The target is a ubiquitin-like domain-containing protein from Helotiales.

Target sequence: MSDNGSPDRSSPPVKDKPETLSIKVKDQNNQEMTFKIKYTTKLEKVMAAYCKAQEIDIGTRRFLFEGHRIQKDDTPQSLEMEDDDMIDVFVEQQGGTQ

Starting minibinder sequence: SEEQEKEISKILDEIVDLGEDLNEEDMAKFAANIIYFIAKKKGLSAEEIIRLFKLMIEKLRAKKAAKQQ

The two are predicted to dock like this:
């Protein structure tokens, strides 16, 4: 029986590894902004651009991907993000925990 | 207004670094998404949108050309 007829050792089909992807940044008010960027782009730049366009201070917001805070050196590549992946934006805690 | 466009131009200057080194098609998508969002937020006229979109594309092309040369 031919159970080991898979020729997947040498050249798996590389379908679509484009140089760029679309990242969505969505806040609690269902406002969404889309960025077409390279997989090597630092997400810090995306967060800064979002804050500039929204006219808010970056220090007042948290940016999360899959529940984890985005770090300064993170990129779509390092986080293994895919096209149409979403960054969630939340207001930093205020009042009782300052 | 002229003052509003100057403020938007400063915002775009910080954002175009994000779109550095994109091909022409991706540049257009990047610029369209950014200008659309700003135009909706600021209530820009169609003429202002067209001007800012063209300006943003010129800035992106200039940055790409400078990196390759």
């Amino acid at each position: 029986m031919s159970d080991n007829g898979s020729p997947d050792r040498s050249s798996p089909p590389v379908k679509d590894k484009p140089e760029t992807l679309s990242i969505k940044v969505k806040d609690q008010n269902n406002q969404e902004m889309t960025f077409k960027i390279k997989y090597t782009t630092k997400l810090e730049k995306v967060m800064a651009a979002y804050c500039k366009a929204q006219e808010i201070d970056i220090g007042t917001r948290r940016f999360l991907f899959e529940g984890h805070r985005i770090q300064k050196d993170d990129t779509p590549q390092s986080l293994e993000m895919e096209d149409d992946d979403m960054i969630d934006v939340f207001v930093e805690q205020q009042g009782g925990t300052q | 207004s002229e003052e509003q466009e100057k403020e938007i131009s400063k915002i775009l200057d910080e954002i175009v670094d994000l779109g550095e080194d994109l091909n022409e098609e991706d540049m257009a998508k990047f610029a369209a998404n950014i200008i659309y969002f700003i135009a909706k937020k600021k209530g820009l006229s169609a003429e202002e949108i067209i001007r800012l979109f063209k300006l943003m594309i010129e800035k992106l092309r200039a940055k790409k050309a400078a990196k390759q040369q």

Every structure and binding outcome here is computed, and none is measured.

## Trial 1

How does a binder with isoleucine 11 to leucine and phenylalanine 30 to leucine compare with the starting design, our first reference, in affinity for the target?

Prediction: It falls short. Leu11, in the binder's first helix, keeps the target's Lys52 and adds Ala53, while Leu30, in the second, keeps the target's Lys36 and adds Phe35. However, the binder's Ile15 leaves the target's Ala49, and its Asp21 loses a salt bridge to the target's Lys38. Local gains may come at the cost of the wider fit.

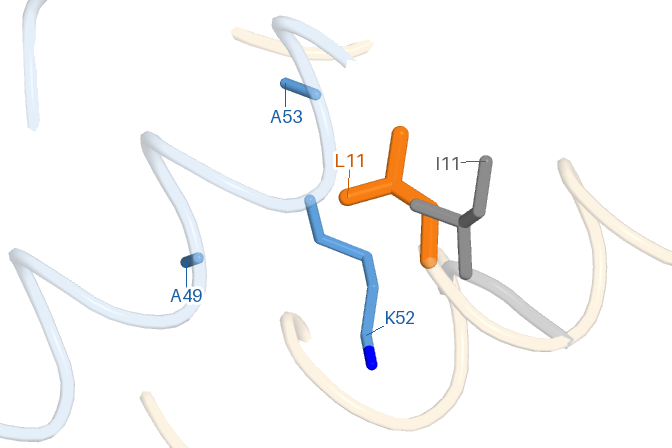
Isoleucine 11 to leucine beside the target's Ala49, Lys52 and Ala53, with the old side chain gray, the new one orange and target residues blue. Each close-up shows one of several predicted models, with close polar atoms joined by dashes; the text goes by what most predictions agree on, which may be fewer bonds.

## Trial 2

Should we expect glutamate 14 to aspartate, glutamate 20 to arginine and phenylalanine 30 to isoleucine to leave binding intact, or change it?

Prediction: Change it, much for the worse. No reliable bound arrangement emerges. Shortening Glu14 may break its salt bridge to the target's Lys52, Arg20 puts positive charge near the target's Lys38, and Ile30 removes the ring resting on the target's Lys36. Any of these could contribute.

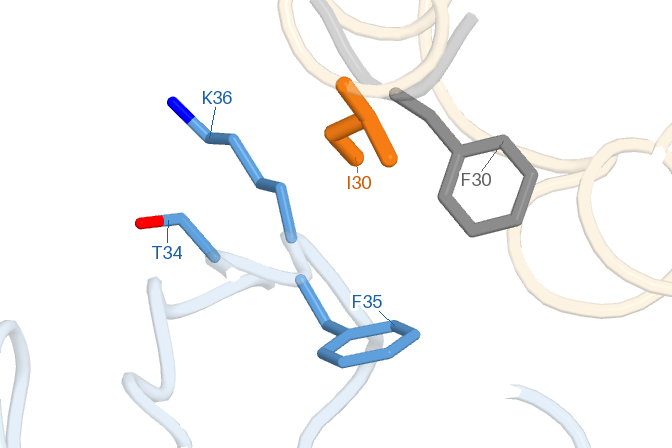
Phenylalanine 30 to isoleucine, with the target's Thr34, Phe35 and Lys36.

## Trial 3

Is the variant with leucine 22 to tryptophan and isoleucine 34 to valine a weaker or stronger partner?

Prediction: Much weaker, it appears. Trp22, in a binder loop, turns a glancing contact with the target's Lys36 into packing and a backbone hydrogen bond. But the shorter Val34 no longer reaches the target's Phe35, and the binder's Asp26 loses its hydrogen bond to the target's Thr20. The new contact seems poor compensation.

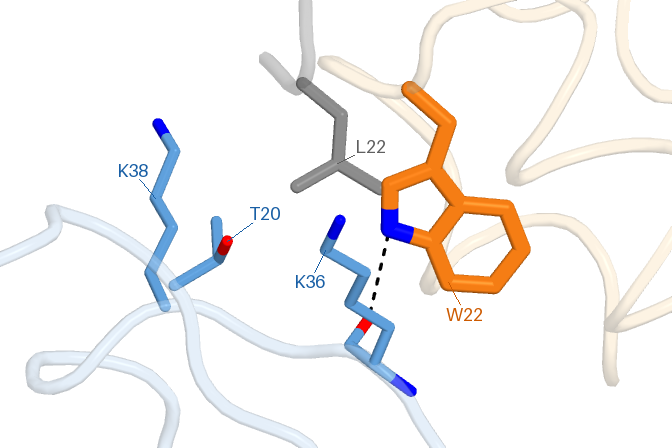
Leucine 22 to tryptophan, with the target's Thr20, Lys36 and Lys38.

## Trial 4

What happens when the binder carries glutamate 7 to arginine, lysine 42 to phenylalanine and isoleucine 49 to serine?

Prediction: Binding probably improves. Glu7 had no lasting contact, whereas Arg7 forms a salt bridge with Glu55 in a target loop. It takes over from the binder's Lys42, whose replacement only brushes that glutamate. Position 49, in the third helix, stays off the interface. The charge reversal is a plausible cause, though not an isolated one, and all three swaps enter the reference.

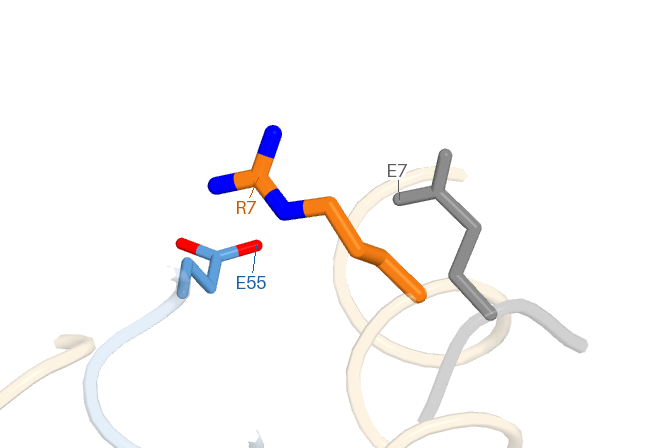
Glutamate 7 to arginine, with the target's Glu55.

## Trial 5

How does the variant with glutamate 20 to arginine, aspartate 26 to arginine and asparagine 33 to glutamine compare with the reference?

Prediction: It falls far short. The model cannot place it on the target with confidence. In the reference, Asp26 hydrogen-bonds to the target's Thr20 and lies against Lys36, Glu20 grazes the target's Lys45, and Asn33 rests on the target's Thr34. Turning two acids into arginines beside lysines plausibly creates repulsion.

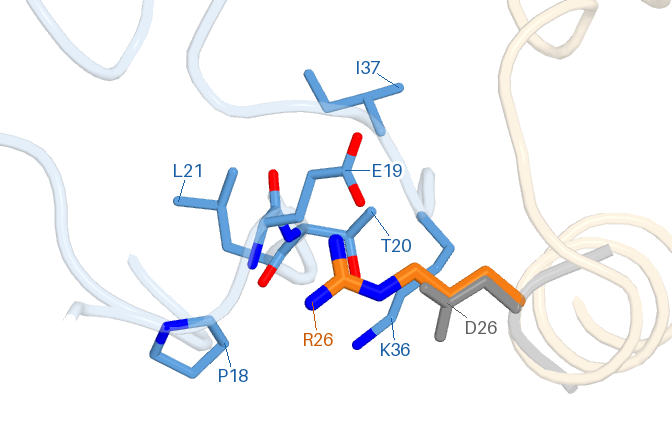
Aspartate 26 to arginine, laid onto the earlier design's pose, with target residues including Thr20 and Lys36.

## Trial 6

Do phenylalanine 30 to serine and phenylalanine 42 to tyrosine leave binding intact, or change it?

Prediction: They change it, greatly for the worse. Tyr42 gains a hydrogen bond to the target's Glu55, but little Ser30 hardly reaches the target's Lys36, and the binder's Lys29 also loses its packing there. A ring can cover the hydrocarbon stem of a lysine as serine cannot, which may explain the loss.

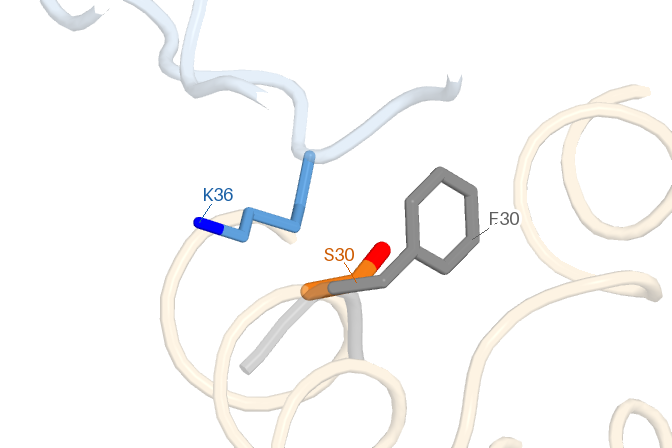
Phenylalanine 30 to serine, with the target's Lys36.

## Trial 7

Do isoleucine 11 to lysine and aspartate 17 to glutamine make a weaker or stronger partner?

Prediction: Far weaker, it appears. No dependable complex is found. The reference's Ile11 sits against the target's Lys52, Ala53 and Glu55, and its Asp17 forms a salt bridge with the target's Lys45. The swaps bring a like charge toward Lys52 and neutralize the partner of Lys45, and either could be costly.

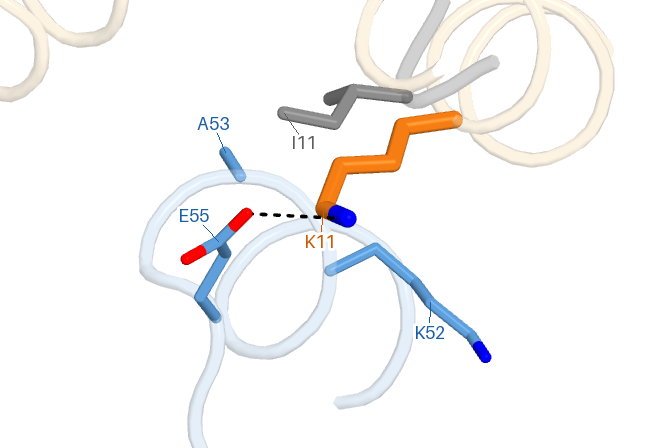
Isoleucine 11 to lysine, with the target's Lys52, Ala53 and Glu55.

## Trial 8

What happens to binding with leucine 18 to valine and glutamate 20 to valine?

Prediction: It probably improves. Val18 keeps Lys45 and Val46 on the target's helix but gives up Phe35 and Ile37 on its strand, and the binder's Leu22 now meets Ile37. Val20, in the loop, has no persistent contact. A smaller residue at 18 may let the loop settle closer, although the contacts do not clearly explain the gain. Both valines are carried forward.

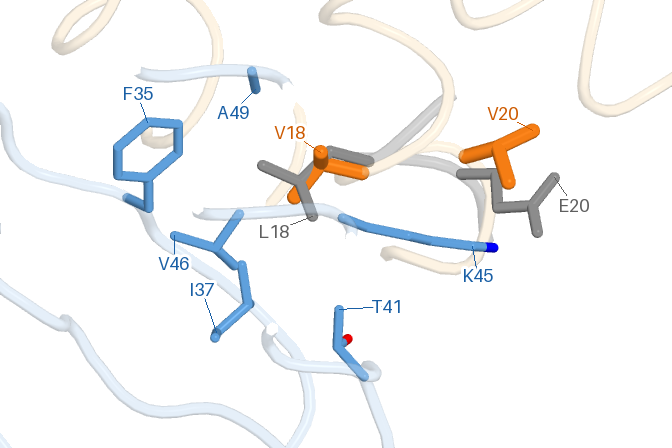
Leucine 18 to valine and glutamate 20 to valine, with target residues including Phe35, Ile37, Lys45 and Val46.

## Trial 9

How does the variant with isoleucine 11 to leucine and isoleucine 15 to leucine compare in affinity?

Prediction: It falls short of the reference. Leu11 trades the target's Glu55 for Ala53, while Leu15 loses Ala53 and keeps Ala49. The binder's Asp17 also loses its salt bridge to the target's Lys45. Leucine is the same size as isoleucine but branches differently, so shape seems to matter along this helix.

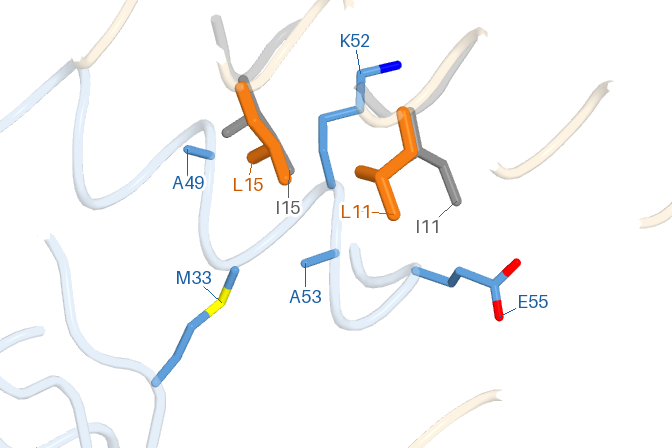
Isoleucines 11 and 15 to leucine, with the target's Met33, Ala49, Lys52, Ala53 and Glu55.

## Trial 10

Should we expect lysine 10 to alanine, isoleucine 11 to leucine and aspartate 21 to asparagine to preserve binding, or change it?

Prediction: Change it, much for the worse. Position 10 stays clear of the target, and 21 only skims it. Leu11 keeps the target's Lys52 but loses Glu55. The binder's Asp26 gains a salt bridge to the target's Lys36, while its Asp17 loses the one to Lys45. Leu11 again accompanies a setback, but these contacts do not account for its size.

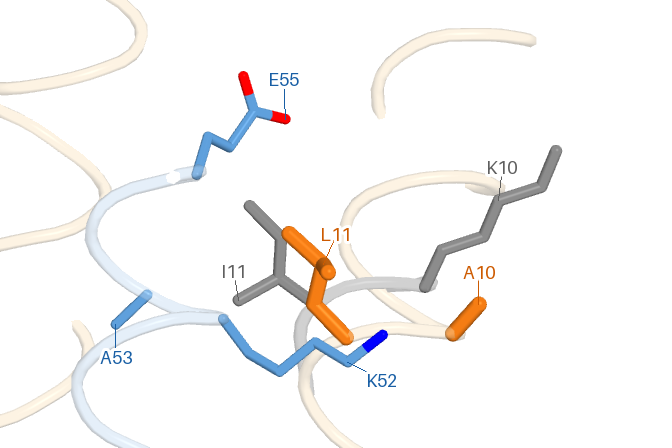
Isoleucine 11 to leucine and lysine 10 to alanine, with the target's Lys52, Ala53 and Glu55.

## Trial 11

Is a binder with glutamate 14 to leucine, aspartate 17 to leucine and asparagine 33 to glycine a weaker or stronger partner?

Prediction: Much weaker, it appears. Its position on the target becomes uncertain. The leucines remove acids facing the target's Lys52 and Lys45, probably spoiling a charge match. Glycine removes the side chain touching the target's Thr34 and may also loosen the binder's second helix.

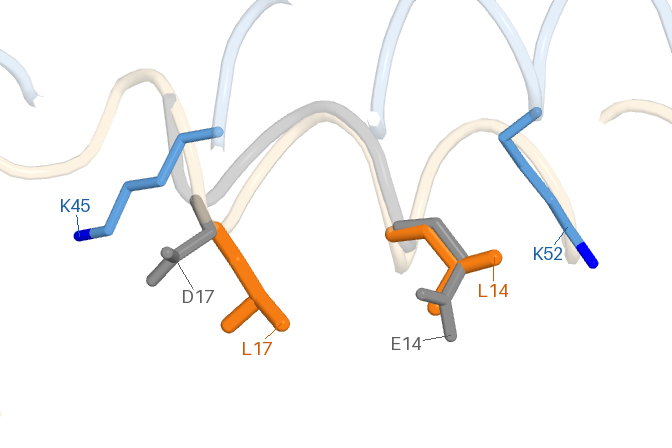
Glutamate 14 and aspartate 17 to leucine, laid onto the earlier design's pose, with the target's Lys45 and Lys52.

## Trial 12

What happens when the binder carries isoleucine 15 to tyrosine and phenylalanine 42 to lysine?

Prediction: Binding probably deteriorates sharply. No convincing bound structure results. Ile15 fits against the target's Ala49 and Ala53, where a tyrosine ring may be too bulky. Phe42 only brushed the target's Glu55, and lysine held that position in the starting design, so suspicion falls mainly on the tyrosine.

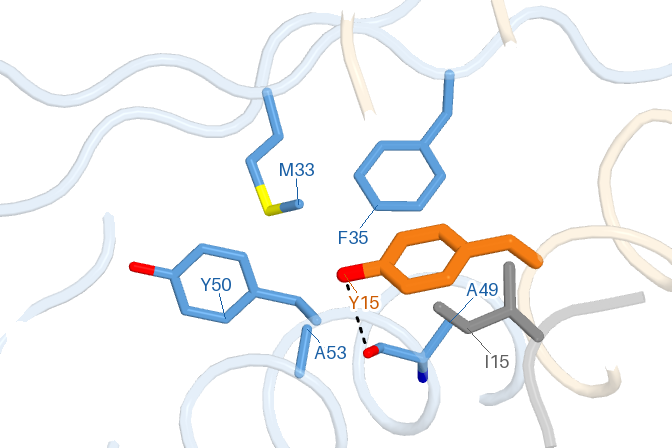
Isoleucine 15 to tyrosine, with the target's Met33, Phe35, Ala49, Tyr50 and Ala53.

## Trial 13

How does the variant with lysine 29 to valine and isoleucine 38 to leucine compare with the reference?

Prediction: It outperforms the reference. Lys29 lay against the target's Lys36, putting two positive charges close together, and Val29 keeps the contact without the charge. Leu38 rests on the target's Ala53, which Ile38 scarcely reached. Less repulsion and snugger packing may both help, and both swaps are kept.

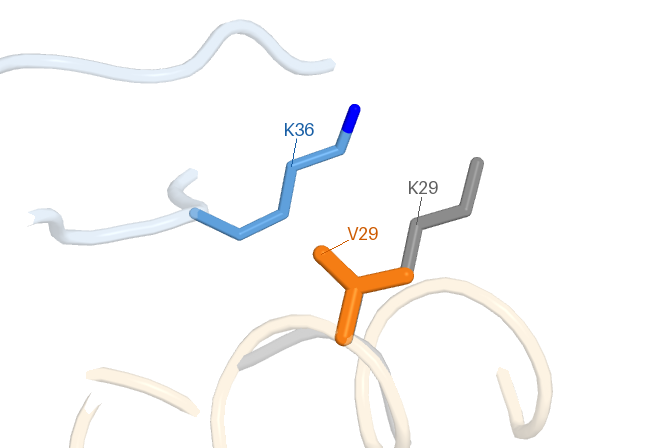
Lysine 29 to valine, with the target's Lys36.

## Trial 14

Do glutamate 14 to arginine and phenylalanine 37 to methionine leave binding intact, or change it?

Prediction: They change it, for the worse. Arg14 still touches the target's Lys52 but now shares its charge. Phe37 spanned the target's strand at Glu32 and Met33 and its helix at Ala53 and Gln54, whereas the slimmer Met37 retains only Met33. Repulsion and reduced coverage are both likely costs.

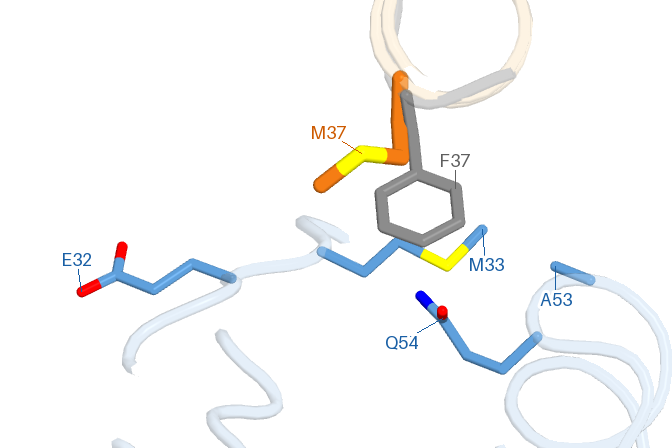
Phenylalanine 37 to methionine, with the target's Glu32, Met33, Ala53 and Gln54.

## Trial 15

Do aspartate 26 to tryptophan and phenylalanine 30 to glutamate make a weaker or stronger partner?

Prediction: Far weaker, it appears. Trp26 stays against the target's Lys36 but loses the hydrogen bond and packing with Thr20. Glu30 adds contact with the target's Phe35 and a hydrogen bond to the backbone of Lys36, while the binder's Ile34 loses Phe35. Burying an acid in place of a ring may cost more than the new bond returns.

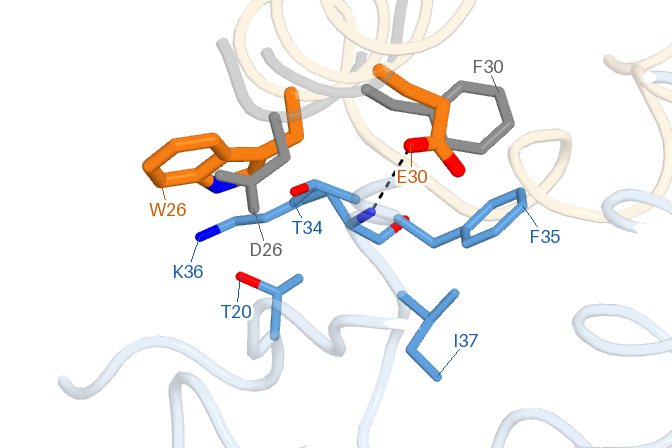
Phenylalanine 30 to glutamate and aspartate 26 to tryptophan, with the target's Thr20, Thr34, Phe35, Lys36 and Ile37.

## Trial 16

What happens to binding with asparagine 33 to threonine and isoleucine 34 to serine?

Prediction: It probably deteriorates. Thr33 keeps the target's Thr34 and adds a hydrogen bond to its backbone. Ser34, however, loses the target's Phe35 and only grazes Met33, both of which Ile34 covered. As with valine earlier, a smaller residue seems to leave this nonpolar patch underfilled.

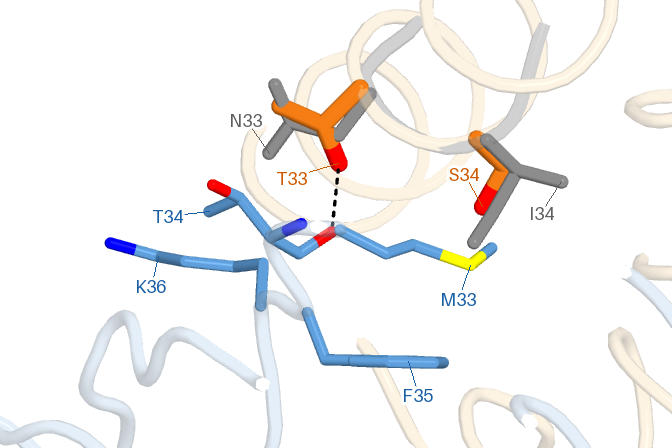
Asparagine 33 to threonine and isoleucine 34 to serine, with the target's Met33, Thr34, Phe35 and Lys36.

## Trial 17

How does the variant with arginine 7 to lysine and aspartate 21 to glutamate compare in affinity?

Prediction: It matches the reference closely. Lys7 preserves the salt bridge to the target's Glu55, and Glu21, like Asp21, just skirts the target's Lys38. The binder's Lys41 also pairs with Glu55, while its Ile11 slips off that residue. Charge seems to matter more here than exact shape. The reference is unchanged.

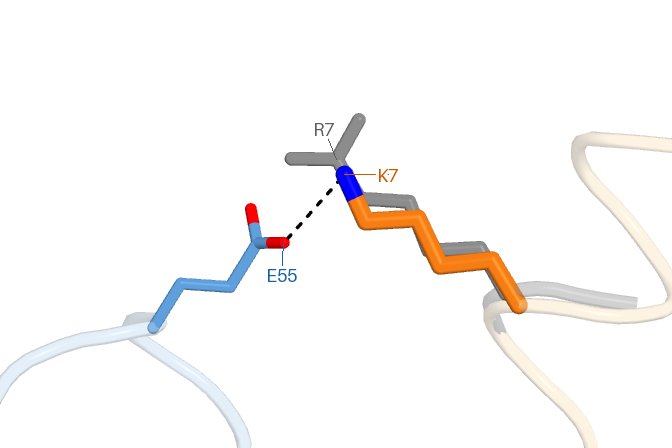
Arginine 7 to lysine, with the target's Glu55.

## What the predictions favor

The best design comes from trial 13 and is predicted to bind far better than the start, with a confidently modelled interface. It carries Arg7, Val18, Val20, Val29, Leu38, Phe42 and Ser49.

Final sequence: SEEQEKRISKILDEIVDVGVDLNEEDMAVFAANIIYFLAKKFGLSAEESIRLFKLMIEKLRAKKAAKQQ

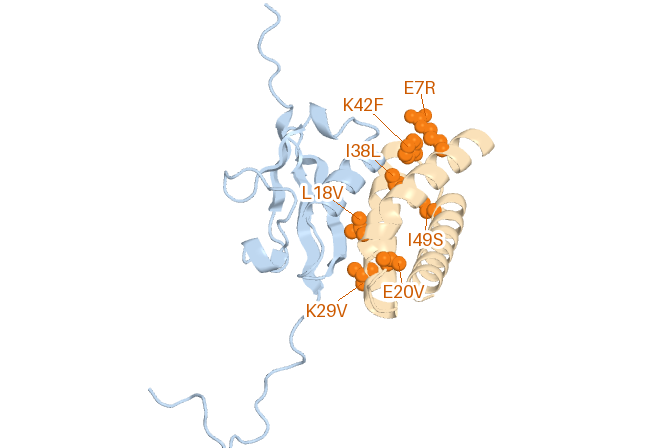
The final complex, with the target pale blue, the binder pale orange and side chains that differ from the start as orange spheres.

Because the swaps came in groups, preferences at single positions remain inferences. Against the target's helix, the predictions favor compact nonpolar residues: the binder's Ile15 on Ala49 and Ala53, Val18 on Lys45, Leu38 on Ala53, and Ile11 near the helix's end. Along the target's strand, they favor the binder's Phe30 and uncharged Val29 on Lys36, Ile34 on Met33 and Phe35, and Phe37 reaching across to the helix.

Around this core, they favor a positive residue at binder position 7 for the target's Glu55, acids at 14 and 17 facing the target's Lys52 and Lys45, and Asp26 for a hydrogen bond to the target's Thr20. They disfavor positive charge facing the target's lysines, leucine at 11, a bulky ring at 15, smaller residues at 34, and losing the ring at 30 or 37, even when a new hydrogen bond comes in exchange.